Student: The target is a DUF302 domain-containing protein from Alphaproteobacteria: MPDIKRLHSTYSFQDTVDKLRAALEGKGFTVFSVIDQRQAANSVGLDMPPTTLLIYGNPKGGTPLMLAAPDFALELPLKVLVREDKDKKVLVVFTPSTALDGRHGLPTGLAAKLGGAELVIVAAVGAKY

The starting antibody Fv, numbered sequentially along each chain, is: VH: QVQLQQSRAELARPGASVKMSCKASGYNLKKKFTQWVKQRPGQALEWIGYIFAALDMVKNNQKFKDKATLTADKSSSTAYMQLSSLTSDDSAVYYCARDNMPLDYWGQGTTLTVSS VL: DIVLTQSPAILSVTPGDSVSLSCRASQSVGFGLHWYQQRSHESPRLLITYADILESGIPSRFSGNGSGTDFTLNINSVETEDFGMYFCQQDILLPITFGGGTKLEIK

Predicted complex (target, then binder):
Amino acid sequence: MPDIKRLHSTYSFQDTVDKLRAALEGKGFTVFSVIDQRQAANSVGLDMPPTTLLIYGNPKGGTPLMLAAPDFALELPLKVLVREDKDKKVLVVFTPSTALDGRHGLPTGLAAKLGGAELVIVAAVGAKY
Amino acid sequence: QVQLQQSRAELARPGASVKMSCKASGYNLKKKFTQWVKQRPGQALEWIGYIFAALDMVKNNQKFKDKATLTADKSSSTAYMQLSSLTSDDSAVYYCARDNMPLDYWGQGTTLTVSS
Amino acid sequence: DIVLTQSPAILSVTPGDSVSLSCRASQSVGFGLHWYQQRSHESPRLLITYADILESGIPSRFSGNGSGTDFTLNINSVETEDFGMYFCQQDILLPITFGGGTKLEIK
Repeated sequence: MPDIKRLHSTYSFQDTVDKLRAALEGKGFTVFSVIDQRQAANSVGLDMPPTTLLIYGNPKGGTPLMLAAPDFALELPLKVLVREDKDKKVLVVFTPSTALDGRHGLPTGLAAKLGGAELVIVAAVGAKY
Repeated sequence: QVQLQQSRAELARPGASVKMSCKASGYNLKKKFTQWVKQRPGQALEWIGYIFAALDMVKNNQKFKDKATLTADKSSSTAYMQLSSLTSDDSAVYYCARDNMPLDYWGQGTTLTVSS
Repeated sequence: DIVLTQSPAILSVTPGDSVSLSCRASQSVGFGLHWYQQRSHESPRLLITYADILESGIPSRFSGNGSGTDFTLNINSVETEDFGMYFCQQDILLPITFGGGTKLEIK
């Protein structure tokens, strides 16, 4: 069973990052970090395709899960990845909440409390469900 | 202090159009999703659509796609809804609400009465 | 479209009674079910998010439970200010849909 989803963005790489951040914040998520992996590679003399990770969450949804299963905090906050493939197409990649269910002792069904960020992500990048 | 202030009650004839407003204070409207909802007496609330002005995103419930047009003025922190080709079925109270997963602040509503 | 069916349509009680209001979804919404109060001539007010999370500023006599298709709003020891309409709402799928409401009225 695949534990990630991949969407094609209809926007450029940087526009995709910017739209994702704005839409997630617009729905009340906090974007805790934006990690530019290409910039990190460049800082040590290496190169790679554009690759940026957004780390985001909402304590209202995440805190009850961590109280129910403290080690589940390893999986939070949530993450969404923006990268180019070899054809310079922009991909948006993430772990759906269903794939997190039951990890680290989390009671089955509780991962659904992580909210519907998927709808926001799909809309922000012009993809279809 | 978050507040959504909606425009005054409207009286309109069938076939006309009206445009109502929803002004946000205490936050920047363009950076949040704004939902529009219709309430008729004795009926369930109906979702009309949303606007997210920062990204020029608009989504309408298909039921309202030819009825309601959602716009915003980013500089005045104001969302607008225009209802066209009015009929008596459009007589209702219309709300705007901030969607912060879910609808945490609502405007006071704008009453539309469509009569011949 | 996901249909939300609330029951009962009218609930007549005396202040101090404890009550439960039902919301049933036509298909699973997981925990994406929210509760609102609407007093006469007022706009809706958010009470409960994601089935069971009480909003800040809402009295602790309100609580919610359920998941999937069956949800309950509980009011322990109804106060006179609690009379009005209560709606459930789902936002897991578009279109966003609302229940038909339960009117809580004085007996």

Tutor: Every structure and binding effect here is predicted, and none is measured.

Student: What happens with VH F33→Q/L55→W?

Tutor: That design is far less likely to bind, by the model. In the starting design, VH F33 rests on target G26 and K27, and VH L55 on K19 and A22 of the same helix. The variant has no reliable placement, so I can't describe new contacts. Losing the ring or crowding the helix with tryptophan could each be responsible.

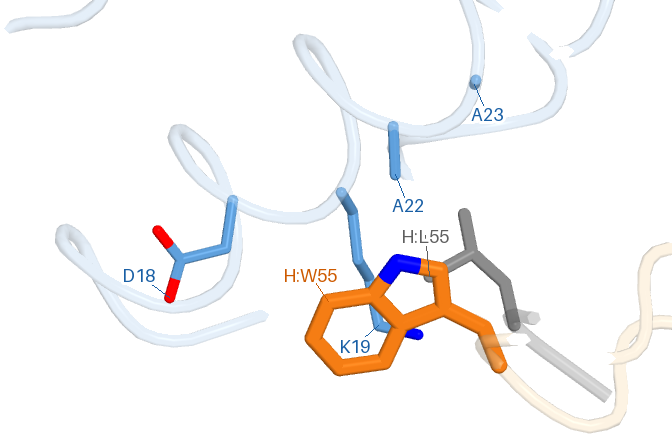
VH L55→W near target D18, K19, A22 and A23, with the old side chain gray, the new one orange and the target blue. Throughout, dashed lines are the polar contacts of just the one model drawn; the text goes by what most predictions agree on, which may be fewer bonds.

Student: And VH F33→L on its own?

Tutor: It is predicted to bind much more weakly, again without a dependable pose. Target G26 has no side chain, leaving backbone that a flat ring can cover. Leucine is hydrophobic too, but its smaller, branched shape may fit that surface poorly.

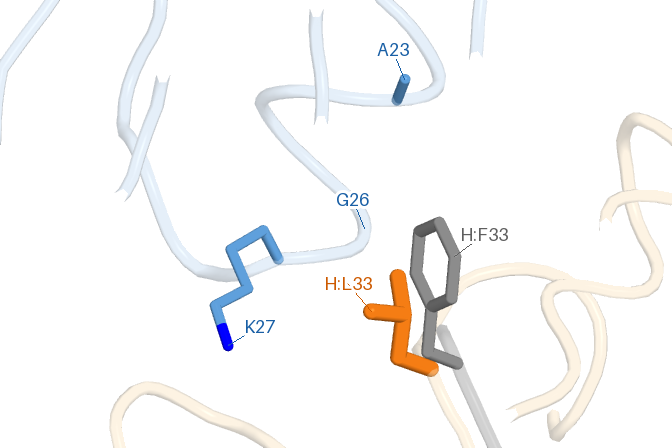
VH F33→L beside target A23, G26 and K27.

Student: How about VH F33→K?

Tutor: By the model, binding is far less likely, and the complex can't be placed with confidence. Lysine would bring a positive charge near target K27, but neutral leucine also fares badly, so the shared problem is probably the missing ring.

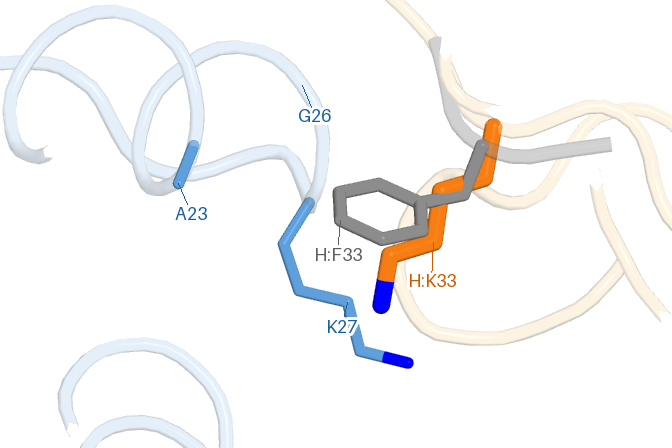
VH F33→K with target A23, G26 and K27.

Student: What does VL G32→L do?

Tutor: This design is predicted to bind more tightly, and it becomes the baseline. The glycine in CDR-L1 makes no consistent contact, whereas leucine reaches target G116, and VL Y50 now meets target K60. The leucine plausibly fills empty space over a helical glycine.

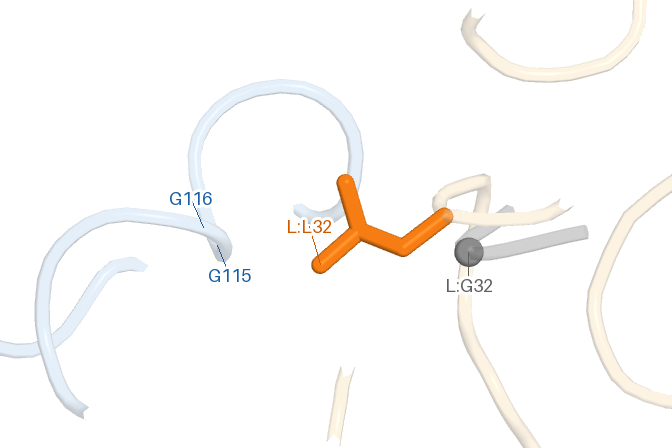
VL G32→L alongside target G115 and G116.

Student: What about VL L93→F?

Tutor: Predicted binding is about the same, so the baseline stays. Either side chain in this CDR-L3 position only grazes target L119, and neighboring VL L94 loses its contact with that residue. The extra bulk seems to find nothing useful to cover.

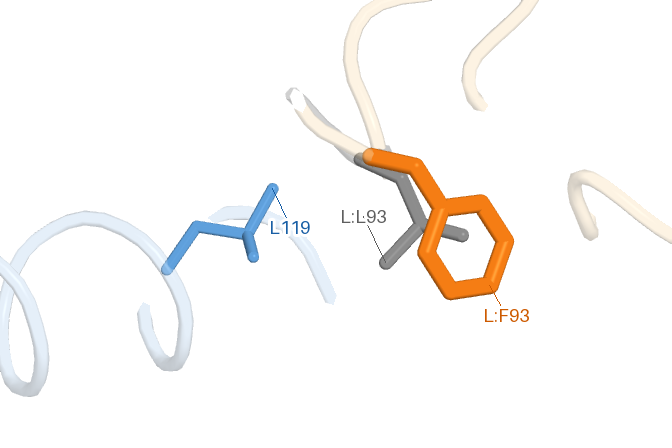
VL L93→F near target L119.

Student: Suppose we make VH A54→R?

Tutor: The model finds it about as likely to bind, and the change isn't kept. Alanine in CDR-H2 has no stable contact, while arginine lies against target A22 and forms a salt bridge with E25. The cost of shedding water and restraining a long side chain may cancel that gain.

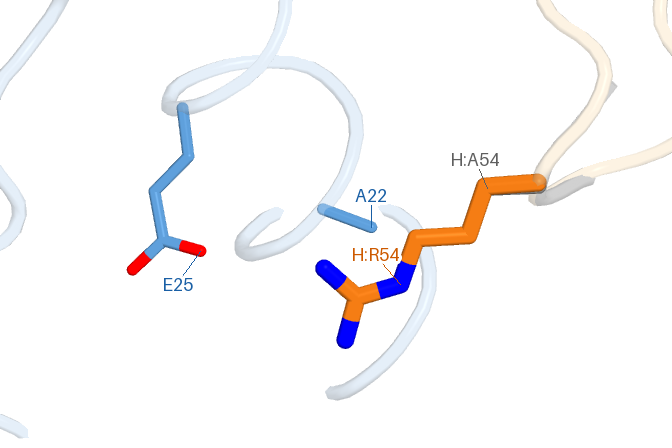
VH A54→R with target A22 and E25.

Student: How does VH L55→M/VL F31→N fare?

Tutor: It is predicted to bind far more weakly. VH M55 retains the contacts with target K19 and A22, adds D18, and makes a backbone hydrogen bond to K19. In CDR-L1, F31 covers target L110, A112 and K113, but asparagine touches only K113. Losing that nonpolar cover is a plausible cause, though neither change is tested alone.

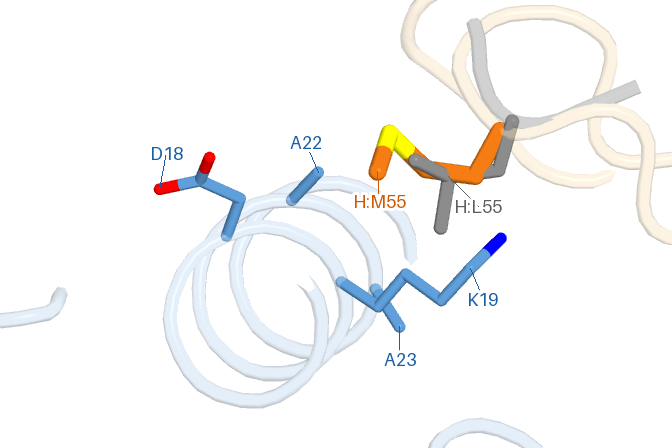
VH L55→M beside target D18, K19, A22 and A23.

Student: What comes of VH P102→A?

Tutor: The design is more likely to bind, by the model, and takes over as the baseline. Neither residue contacts the target steadily, but the rest of CDR-H3 adjusts. VH M101 gains a backbone-to-backbone hydrogen bond with target K27 and settles against G28 and N58, while leaving G116. VH N100 loses its hydrogen bond to the G28 backbone. Removing proline's constraint may let the loop seat better.

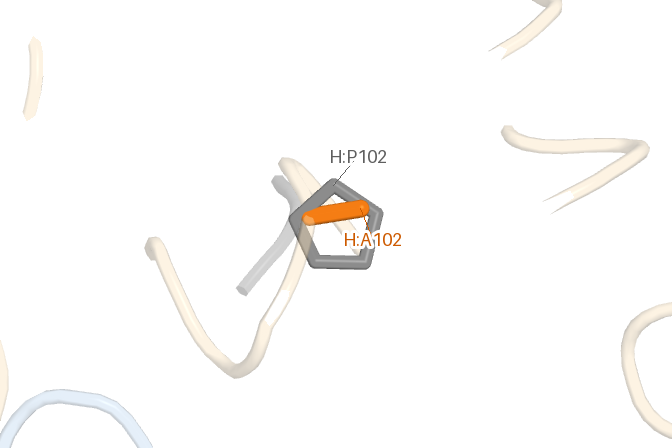
VH P102→A, with no target residue close enough to draw.

Student: And VL D52→K?

Tutor: Much weaker binding is predicted. This CDR-L2 aspartate forms a salt bridge with target K113, and lysine holds no lasting contact. The change removes an attraction and probably adds repulsion.

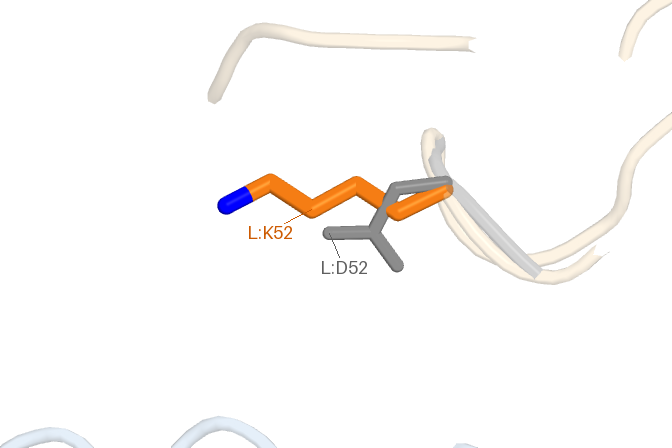
VL D52→K, with the old binder laid onto the new pose and no target residue near enough to draw.

Student: What is the effect of VL Y50→W?

Tutor: Predicted binding hardly moves, and the baseline keeps tyrosine. There, Y50 just brushes target K113. Tryptophan lies against target N58, K60 and G61, but VH M101 loses N58, so the larger ring may mostly be trading one contact for another.

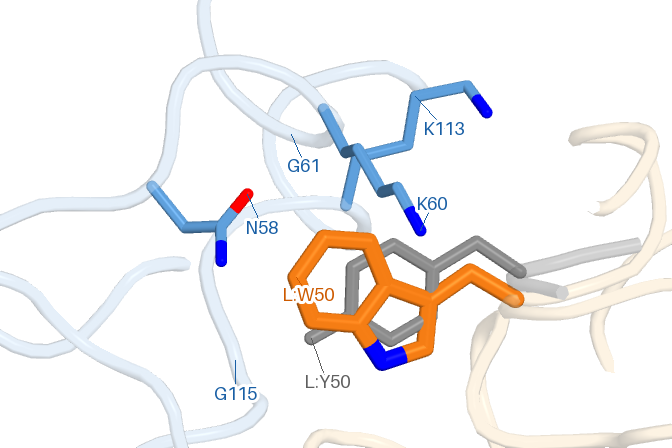
VL Y50→W among target N58, K60, G61, K113 and G115.

Student: What about VH A54→R/M101→L?

Tutor: Together they are predicted to bind more tightly, and both enter the baseline. VH R54 reaches target A22, here without the E25 salt bridge. VH L101 keeps methionine's backbone hydrogen bond to target K27 and its packing on G28, F29 and N58, but no longer packs against K27. The contacts don't clearly explain the gain. Arginine alone makes little difference on an earlier baseline, which hints at leucine, but leucine is never tested separately.

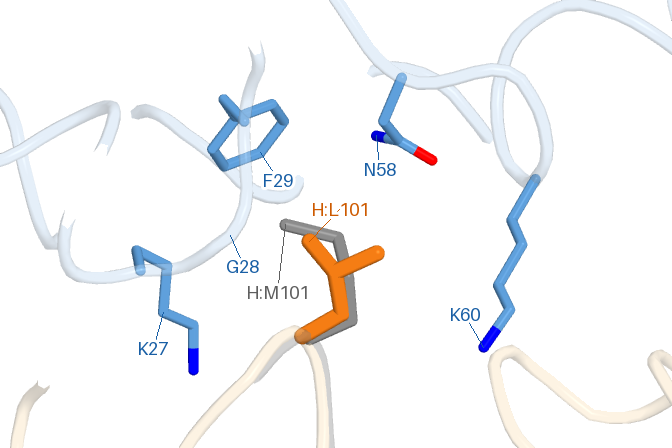
VH M101→L with target K27, G28, F29, N58 and K60.

Student: How does VL D91→S turn out?

Tutor: The model makes it far less likely to bind and gives no trustworthy pose. In the baseline, this CDR-L3 aspartate forms a salt bridge with target K27. Serine is shorter and uncharged, so it presumably can't replace that pairing.

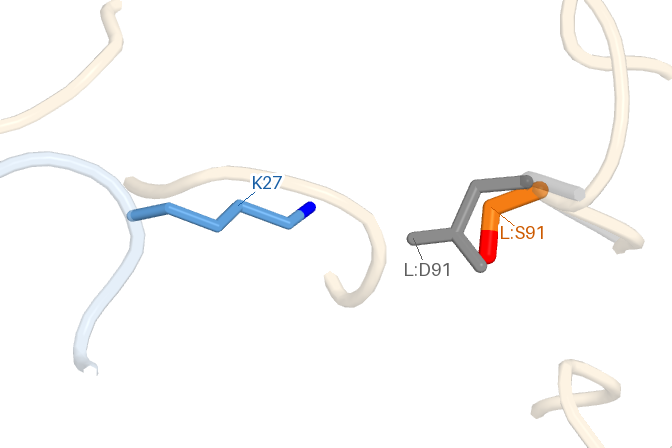
VL D91→S near target K27, with the variant laid onto the earlier design's pose.

Student: And VH R54→K?

Tutor: It is predicted to bind about as tightly, so arginine stays. Both side chains rest on target A22, which suggests this contact doesn't need arginine's particular head group.

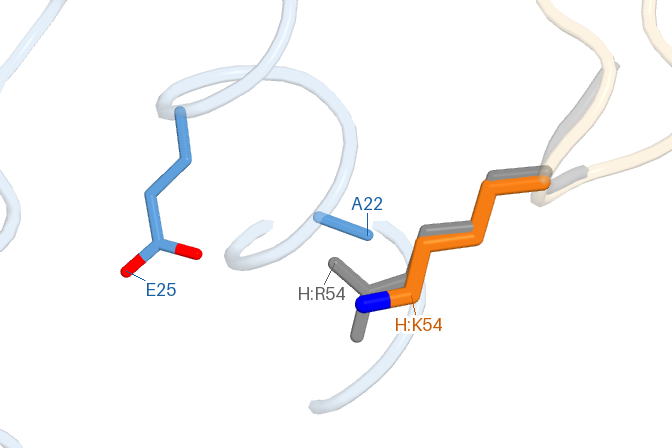
VH R54→K beside target A22 and E25.

Student: What happens with VH K32→R/VL L93→S?

Tutor: The likelihood of binding is essentially unchanged, by the model, and the baseline stands. VH R32 still touches target G26 but lacks lysine's hydrogen bond to the E25 backbone. VL S93, like leucine, only skims target L119. Elsewhere, VH F33 gains a backbone hydrogen bond with target G26 and stops packing on K27, while VH L101 reaches K60. These gains and losses may balance.

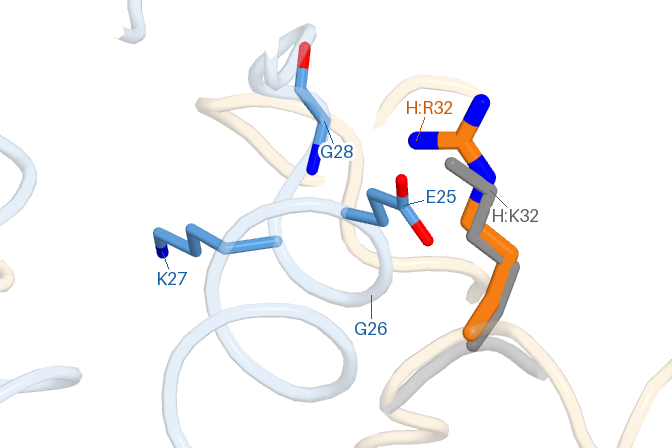
VH K32→R with target E25, G26, K27 and G28.

Student: Which design is best overall?

Tutor: The one carrying VH A54→R/M101→L/P102→A and VL G32→L. It is predicted to bind far more tightly than the start, with a confidently modelled interface: VH: QVQLQQSRAELARPGASVKMSCKASGYNLKKKFTQWVKQRPGQALEWIGYIFARLDMVKNNQKFKDKATLTADKSSSTAYMQLSSLTSDDSAVYYCARDNLALDYWGQGTTLTVSS VL: DIVLTQSPAILSVTPGDSVSLSCRASQSVGFLLHWYQQRSHESPRLLITYADILESGIPSRFSGNGSGTDFTLNINSVETEDFGMYFCQQDILLPITFGGGTKLEIK

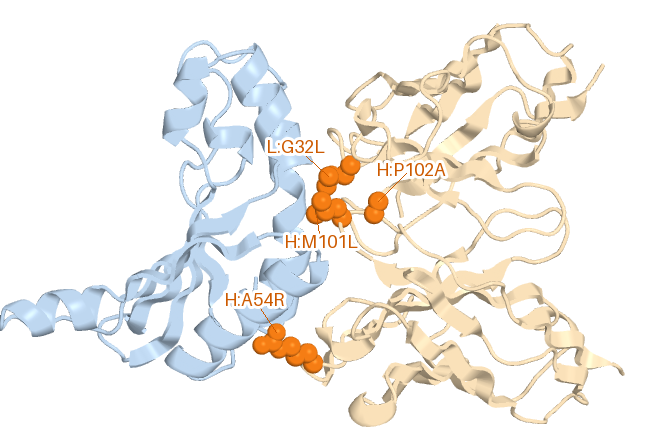
The whole final complex, with the target pale blue, the binder pale orange and side chains that differ from the start as orange spheres.

Student: So what does this target want from a binder?

Tutor: The predictions favor acidic partners for its lysines: VL D91 and VH D99 for K27, VL D52 for K113, and VL E55 for K60. Of those, D91 and D52 are tested, and both appear essential.

They also favor nonpolar cover on the target's helices: an aromatic ring at VH 33 over G26 and K27, leucine at VL 32 over G116, and probably phenylalanine at VL 31 over L110, A112 and K113. VH F52 and L55 cover the surface around target A22. In CDR-H3, alanine is favored over proline at 102, with a hydrophobic residue at 101 against target G28 and F29.

VL 93 and VH 54 look tolerant, and extra bulk at VL 50 brings no predicted gain. The changes to avoid are those that remove the VH F33 ring, neutralize VL D91 or reverse the charge of VL D52.